Student: This site mixes greasy side chains with lysines and an arginine. How can an antibody cover the nonpolar surface without leaving those charges short of partners?

Tutor: That is the problem posed by this T9SS type A sorting domain-containing protein from Chryseobacterium. Everything we discuss, structure and outcome alike, is a computed view of the interface rather than a measurement.

Student: The target sequence is: MPPGEANQEKATFNVFPNPVAKGNTLYFNRAQGYELYDMSGKLTKKEKNALTIPTSELSSGIYVMKTTDGYTKRIIVK

The starting antibody Fv is: VH: QVQLQESGPGLVAPSQSLSITCTVSGFSLSNAAINWVRQPPGKGLEWLGMIFLFGFTLYNSALKSRLSISKDNSKSQVFLKMNSLHTDDTARYYCARVHGDGLAYWGQGTTLTVSS VL: DIVLTQSPASLSASVGETVTITCRASGNKEGLAAWYQQKQGKSPQLLVYSDDNLGDGVPSRFSGSGSGTQYSLKINSLQPEDFGSYYCQHIDDESSTFGGGTKLEIK

Backbone model:
């Protein structure tokens, strides 16, 4: 989709809130597939296409999310 | 059994570049994140940056323009490169492995002196 | 990156006393804290991660806590081996920062 993605921070994939309180939901600003890794390298969640990540099953800590379109973000679960 | 060992040039002139290697054993770099931390003589710790499993990096924002972290999983090595060295870059440089979100395993560190 | 203010910078206490060291992150930037002990001439050693989890093998007299942008390390019943320097580390979504350190001397 060439027009709208060219030049603005709004076109950047975001996930929020970050930090997220444990048990609350992370929201994407647009649908993505993702993998969520903990700091020991364990894959903790994977979805093919999602708008949210529930955190009730995650321990408090630091995670790295990788999206199918190549975006990477450090996630803090408090 | 988890071990990290830093090696570097020891002494470098100002304006030149630094390359320090962290060699790891007892775990695979494809399954672990590595952080770099330095400590100037008699001073506190300063976080430099990190590299995650698939190459994602984050850097200390004050140093970001001069830093590069990379790795070679097959050699069990992580590399810290820093350009445009100043005498203020004199420090002991550590690599450390994360466990449970903290830096649980540290190398012994290697000393860099930046001097004319 | 944030400024992480660690206090006190130095502390003198007797064996058996309880002490608390604090860190505060600037700019309302929330994150998680870790805490380290460093003996002179040695690499740092992890005490606490994710605000309140003890590292492996760390005595239960150590405890951590965090709320908002303020983080604390408490050492109950100080022992002679607790002499050394202590550092907090703040970890957020984009970066990490160490506090300036606290030198703990046992009377």
């Amino acid at each position: 989709m060439p027009p709208g993605e060219a030049n603005q921070e709004k076109a950047t994939f975001n996930v929020f809130p970050n930090p997220v309180a444990k048990g609350n939901t992370l929201y994407f600003n647009r649908a993505q597939g993702y993998e969520l890794y903990d700091m020991s390298g364990k894959l903790t969640k994977k979805e093919k296409n999602a708008l949210t990540i529930p955190t009730s099953e995650l321990s408090s800590g630091i995670y790295v999310m990788k999206t199918t379109d190549g975006y990477t973000k450090r996630i803090i679960v408090k | 059994q988890v071990q990290l060992q830093e090696s570097g040039p020891g002494l470098v002139a100002p304006s030149q570049s630094l390359s320090i290697t962290c060699t790891v054993s007892g775990f695979s770099l494809s399954n672990a994140a590595i952080n770099w931390v330095r400590q100037p003589p008699g001073k506190g710790l300063e976080w430099l940056g990190m590299i995650f499993l698939f190459g994602f990096t984050l850097y200390n924002s004050a140093l970001k323009s001069r830093l590069s972290i990379s790795k070679d999983n097959s050699k069990s090595q992580v590399f810290l490169k820093m350009n445009s060295l100043h005498t203020d870059d004199t420090a002991r440089y550590y690599c450390a492995r994360v466990h449970g979100d903290g830096l649980a395993y540290w190398g012994q560190g290697t000393t860099l002196t930046v001097s004319s | 990156d944030i400024v992480l203010t660690q206090s006190p910078a130095s502390l003198s206490a007797s064996v058996g006393e309880t002490v608390t060291i604090t860190c505060r992150a600037s700019g309302n930037k929330e994150g998680l804290a870790a805490w380290y002990q460093q003996k002179q001439g040695k690499s740092p050693q992890l005490l606490v991660y994710s605000d309140d989890n003890l590292g492996d093998g760390v005595p239960s007299r150590f405890s951590g806590s965090g709320s908002g942008t303020q983080y604390s390390l408490k050492i109950n019943s100080l022992q002679p081996e607790d002499f050394g320097s202590y550092y907090c580390q703040h970890i957020d979504d984009e970066s990490s920062t160490f506090g300036g350190g606290t030198k703990l001397e046992i009377k």

Numbering runs sequentially along each chain. How do they meet?

Tutor: Target strands present Y37, I62, V64 and I76 alongside K66, T72, K73 and R74, while loops supply M39 and K78. Heavy-chain F52, F54 and F56 gather around V64, and the light-chain loops reach toward I62, R74 and K78. Each variant is compared with the template, the best design so far.

Student: What does light-chain S96D do?

Tutor: It ranks better and becomes the template. The serine in CDR-L3 only grazes target R74, whereas aspartate forms a salt bridge with it. Light-chain D92 and S95 already hydrogen-bond to that arginine through backbone atoms, so the gain probably comes from adding a complementary charge.

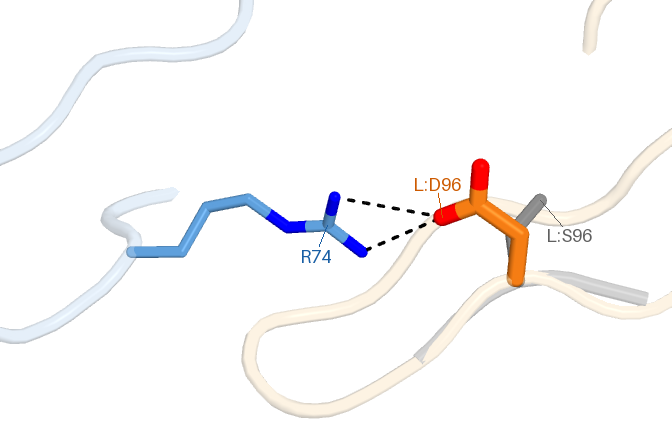
Light-chain S96D beside target R74, with the old side chain gray, the new one orange and the target blue. These views use one predicted model apiece and draw its polar contacts as dashes; the text goes by what most predictions agree on, which may be fewer bonds.

Student: With D96 in place, what about light-chain G55A?

Tutor: The ranking is about the same, so glycine stays. Neither residue at this CDR-L2 position makes a lasting contact with the target, and the added methyl group seems to have nothing to bury itself against.

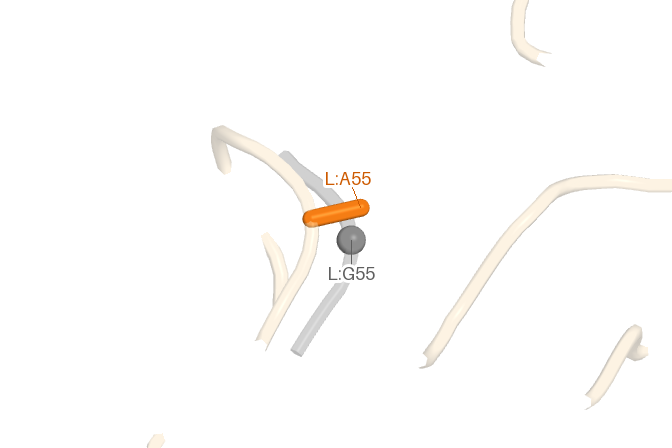
Light-chain G55A, with no target residue near enough to draw.

Student: And heavy-chain F56T?

Tutor: That ranks worse and is dropped. The CDR-H2 phenylalanine lies against target V64 and T72. Threonine keeps T72 and hydrogen-bonds to it, but gives up V64. Heavy-chain F52 also trades target Y37 for R74, heavy-chain F54 leaves T72, and a salt bridge between light-chain D93 and target K73 disappears. The new hydrogen bond apparently cannot make up for the missing ring.

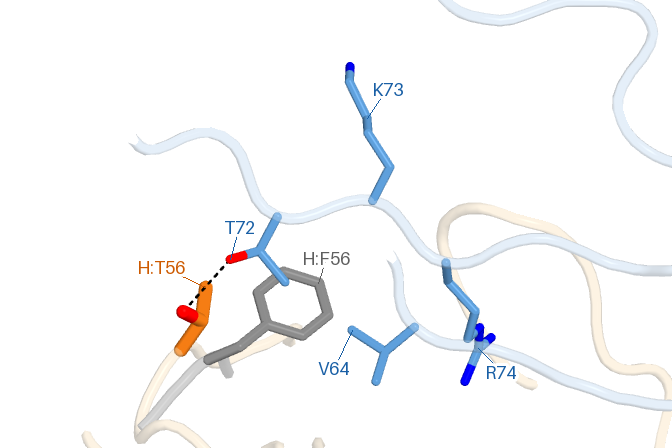
Heavy-chain F56T with target V64, T72, K73 and R74.

Student: How does heavy-chain F54N fare, in the same loop?

Tutor: Far worse, so phenylalanine remains. In the template its ring rests on target Y37, K66 and T72. Asparagine merely brushes K66, and heavy-chain F56 loses hold of target V64. A short polar amide is probably a poor cover for a tyrosine ring and the hydrocarbon stem of a lysine.

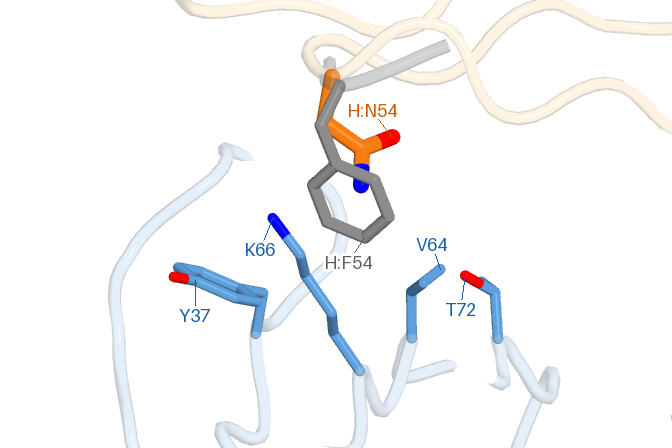
Heavy-chain F54N with target Y37, V64, K66 and T72.

Student: What happens with light-chain I91L?

Tutor: It ranks level with the template, which keeps isoleucine. Both isomers sit against target I62 from CDR-L3, and in the variant light-chain L32 reaches I62 too. This nonpolar contact seems to tolerate either branching pattern.

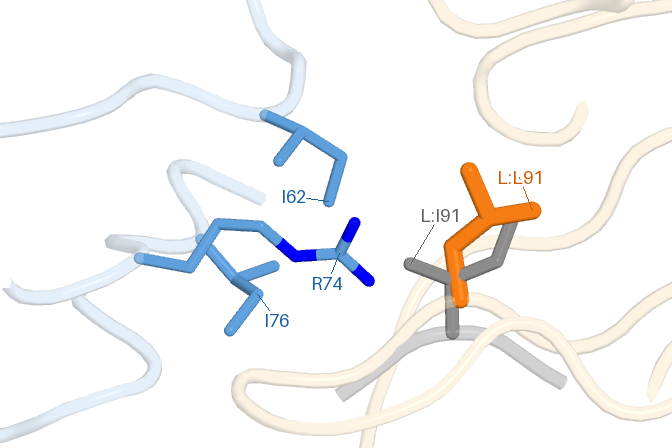
Light-chain I91L with target I62, R74 and I76.

Student: What about methionine, in heavy-chain F54M?

Tutor: This variant ranks worse, though by less than asparagine, and is set aside. Methionine holds on to target Y37 and reaches V64, but lacks the phenylalanine's contacts with K66 and T72. The order suggests that nonpolar character does part of the job, while a broad, flat ring spans the surface more fully.

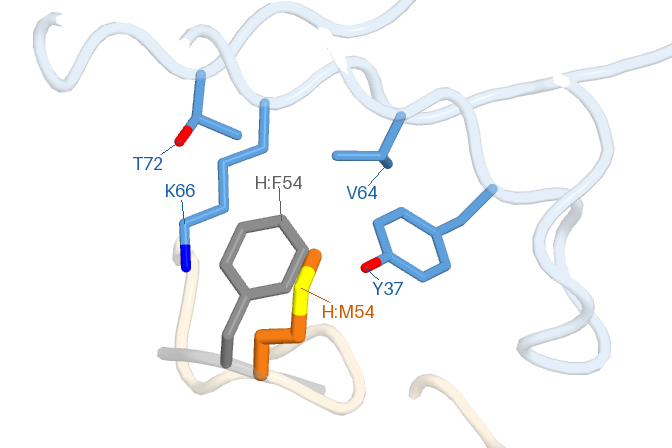
Heavy-chain F54M with target Y37, V64, K66 and T72.

Student: Light-chain G31E puts an acid near target K78. How does it rank?

Tutor: Far worse, and glycine is retained. The backbone hydrogen bond from this CDR-L1 position to K78 survives, but glutamate adds no salt bridge, and light-chain E30 comes away from target P19. Those contacts hardly explain so large a drop. Perhaps the loop needs a backbone shape that glycine adopts easily, or has no room for a side chain.

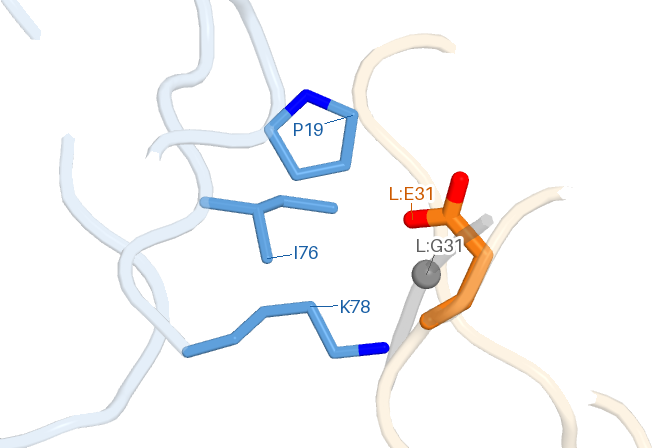
Light-chain G31E with target P19, I76 and K78.

Student: And heavy-chain L53I?

Tutor: There is no real change in rank, so leucine stays. It lies against target G41 from CDR-H2, and isoleucine keeps that contact while adding Y37. An extra contact need not bring a better design.

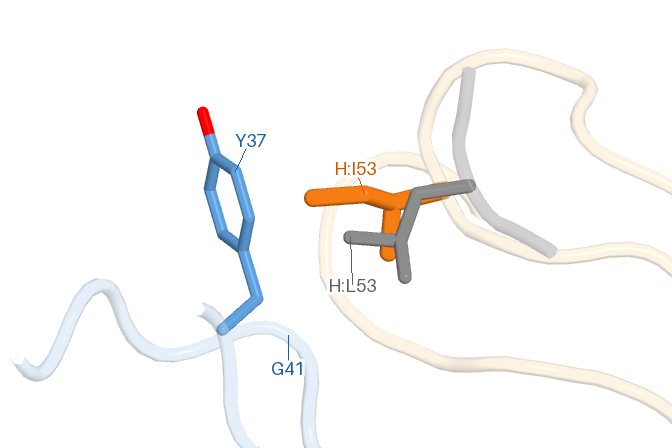
Heavy-chain L53I with target Y37 and G41.

Student: What comes of heavy-chain H99K?

Tutor: The two rank alike, and the template is unchanged. Although the position is in CDR-H3, neither histidine nor lysine engages the target steadily, so the added charge has no evident partner there.

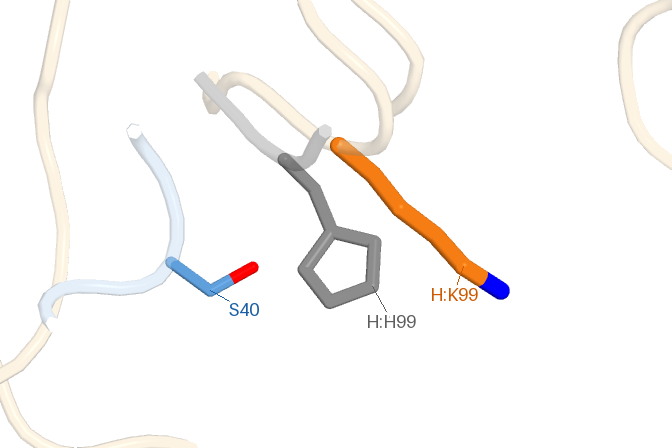
Heavy-chain H99K near target S40.

Student: What if the leucine is trimmed, as in heavy-chain L53A?

Tutor: It ranks about the same and is not adopted. Alanine only skims target G41, where leucine rests against it. Heavy-chain F52 picks up target D38, while light-chain D93 loses its salt bridge to target K73. Since leucine, isoleucine and alanine fare alike, this side chain seems to contribute little.

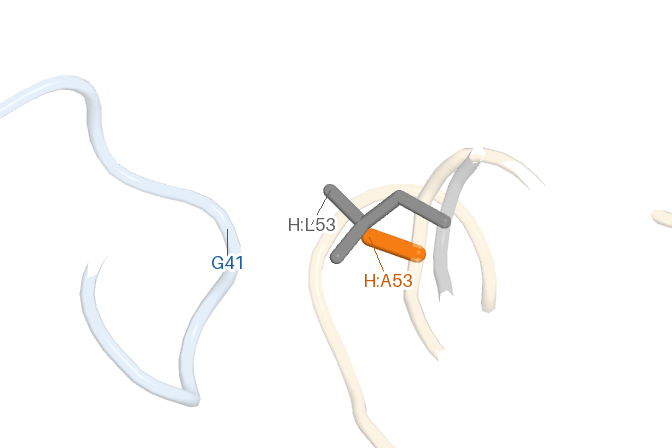
Heavy-chain L53A beside target G41.

Student: How about heavy-chain N31H?

Tutor: The ranking holds steady, and so does the template. Asparagine and histidine both make only glancing contact with target S40 and G41. This CDR-H1 position appears too peripheral for the exchange to matter.

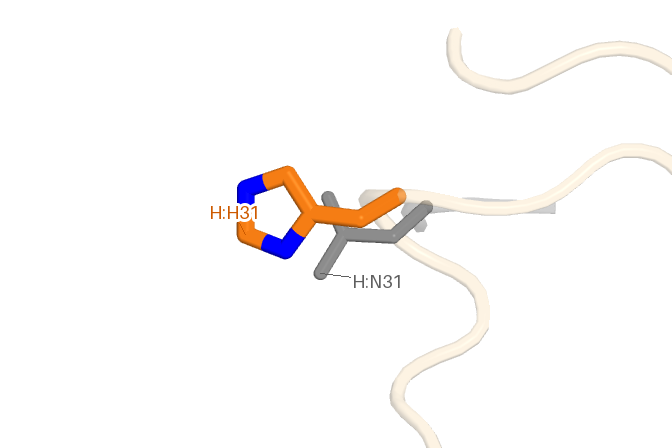
Heavy-chain N31H, with no target residue close enough to show.

Student: And heavy-chain F52T?

Tutor: That one ranks far worse and is discarded. The CDR-H2 phenylalanine spans target Y37, M39 and V64, while threonine reaches only V64. Heavy-chain F54 also loses target T72, and heavy-chain D101 loses both target G61 and its hydrogen bond to the I62 backbone. Heavy-chain M50 gains target R74, but that is no rescue. I infer that the ring both covers the nonpolar patch and helps seat the neighboring CDR-H3.

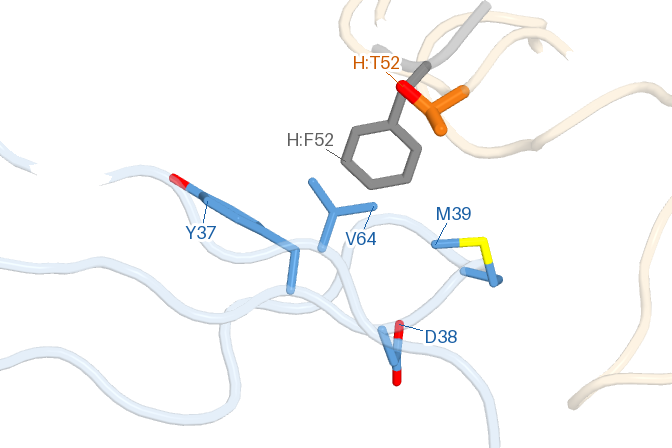
Heavy-chain F52T with target Y37, D38, M39 and V64.

Student: What does heavy-chain G100R do?

Tutor: It ranks better, and the template now carries it together with light-chain D96. The glycine in CDR-H3 lightly touches target M39, while arginine has no persistent target contact, so the contacts do not explain the gain. An effect on the loop's shape is possible, but that is conjecture.

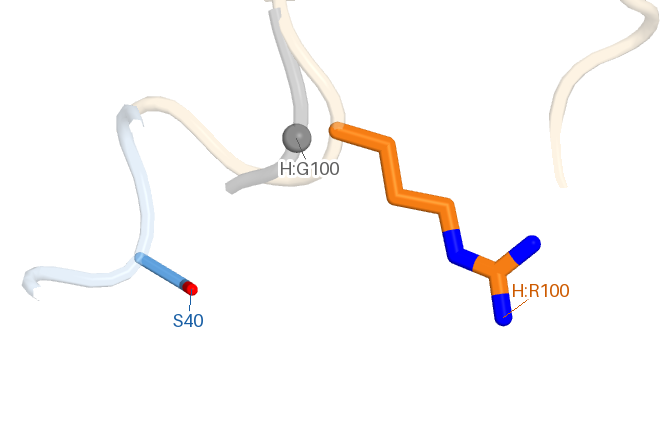
Heavy-chain G100R near target S40.

Student: On that template, how does heavy-chain F56A fare?

Tutor: Worse, so the ring stays. Phenylalanine here contacts target V64, T72 and K73, and alanine retains only T72. Heavy-chain F52 leaves target Y37 and takes up T72 and R74, much as it shifts with threonine. It may be moving toward the vacated space.

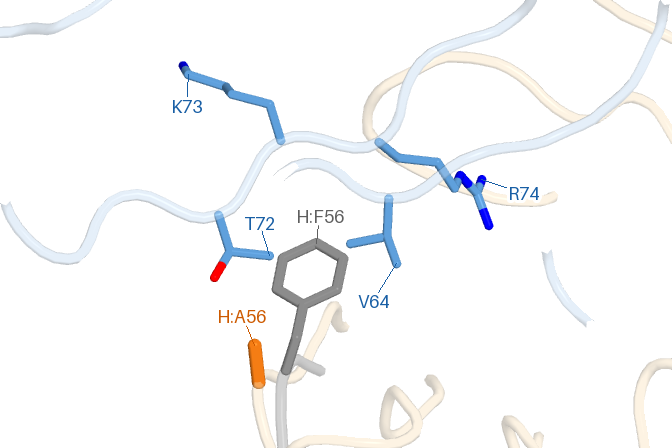
Heavy-chain F56A with target V64, T72, K73 and R74.

Student: Does heavy-chain H99K behave differently with R100 next door?

Tutor: No, it again ranks about the same, and histidine is kept. Neither residue finds a stable target contact. Extra positive charge on this loop is therefore not enough in itself to improve the ranking.

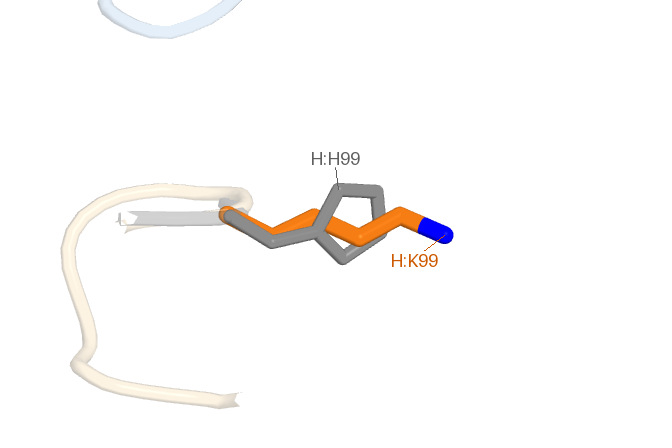
Heavy-chain H99K, with no target residue in drawing range.

Student: What about another ring, with heavy-chain F56H?

Tutor: The variant ranks worse and is not carried forward. Histidine keeps target T72 but loses V64 and K73, and heavy-chain F52 once more swaps target Y37 for R74. Threonine, alanine and histidine all miss V64, which suggests that the position needs a large nonpolar side chain, and that a smaller polar ring falls short.

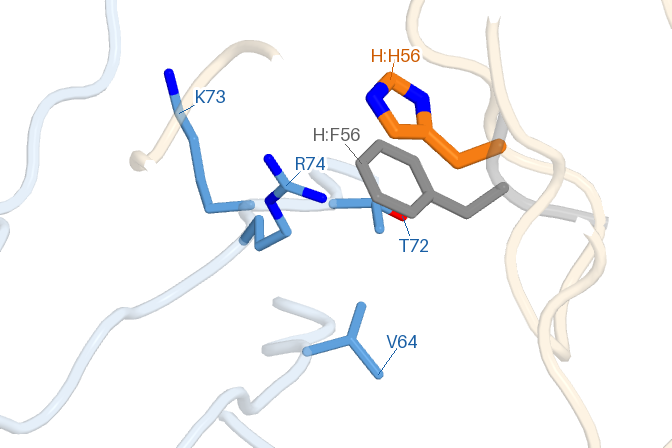
Heavy-chain F56H with target V64, T72, K73 and R74.

Student: And light-chain E94V?

Tutor: It makes no appreciable difference to the rank, so glutamate remains. Either residue only grazes target R74. Unlike light-chain D96 in the same loop, this acid forms no salt bridge with the arginine, which may be why it is dispensable.

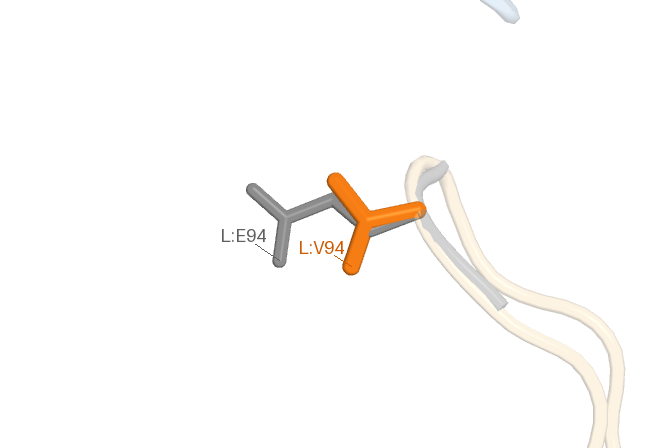
Light-chain E94V, with no target residue near enough to appear.

Student: What happens with light-chain E30G?

Tutor: It ties with the template and is not kept. The CDR-L1 glutamate rests on target P19 and forms a salt bridge with K78, while glycine just brushes P19. Heavy-chain F52 loses target Y37 but gains G41, heavy-chain F54 loses target V64, heavy-chain F56 gains target R74, and light-chain E94 pairs with target K73. These changes may offset one another. They also caution against blaming the earlier drops solely on a lost P19 or Y37 contact.

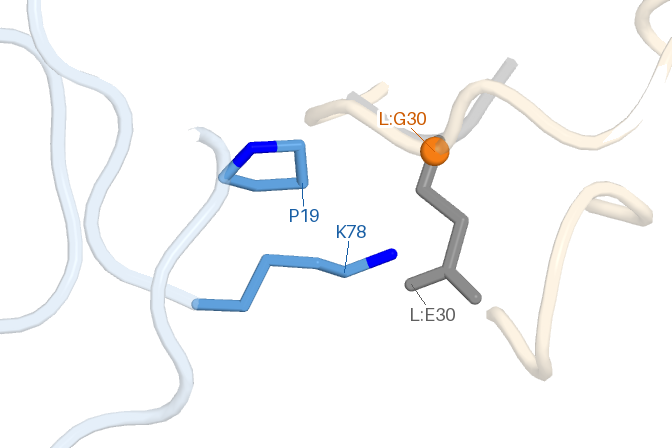
Light-chain E30G with target P19 and K78.

Student: Which design comes out best overall?

Tutor: The one combining light-chain S96D and heavy-chain G100R. It ranks far better than the start, and its interface is predicted with confidence.

Its sequence is: VH: QVQLQESGPGLVAPSQSLSITCTVSGFSLSNAAINWVRQPPGKGLEWLGMIFLFGFTLYNSALKSRLSISKDNSKSQVFLKMNSLHTDDTARYYCARVHRDGLAYWGQGTTLTVSS VL: DIVLTQSPASLSASVGETVTITCRASGNKEGLAAWYQQKQGKSPQLLVYSDDNLGDGVPSRFSGSGSGTQYSLKINSLQPEDFGSYYCQHIDDESDTFGGGTKLEIK

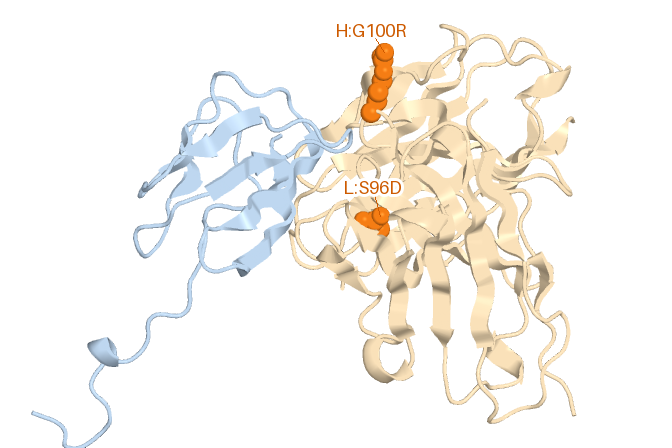
The final complex, with the target pale blue, the binder pale orange and the side chains that differ from the start as orange spheres.

Student: So what does this target want from a binder?

Tutor: The predictions favor phenylalanines at heavy-chain 52, 54 and 56, covering target Y37, M39, V64 and T72. They favor aspartate at light-chain 96 to pair with target R74, glycine at light-chain 31 beside target K78, and, for unclear reasons, arginine at heavy-chain 100. Light-chain 91 takes either isoleucine or leucine against target I62. Heavy-chain D101 hydrogen-bonds to the I62 backbone in the model, though no variant tests it directly.

Heavy-chain 31, 53 and 99 and light-chain 30, 55 and 94 tolerate the substitutions tried. The predictions argue against making the phenylalanines smaller or more polar, and against placing an acid merely because a target lysine is close, as at light-chain 31.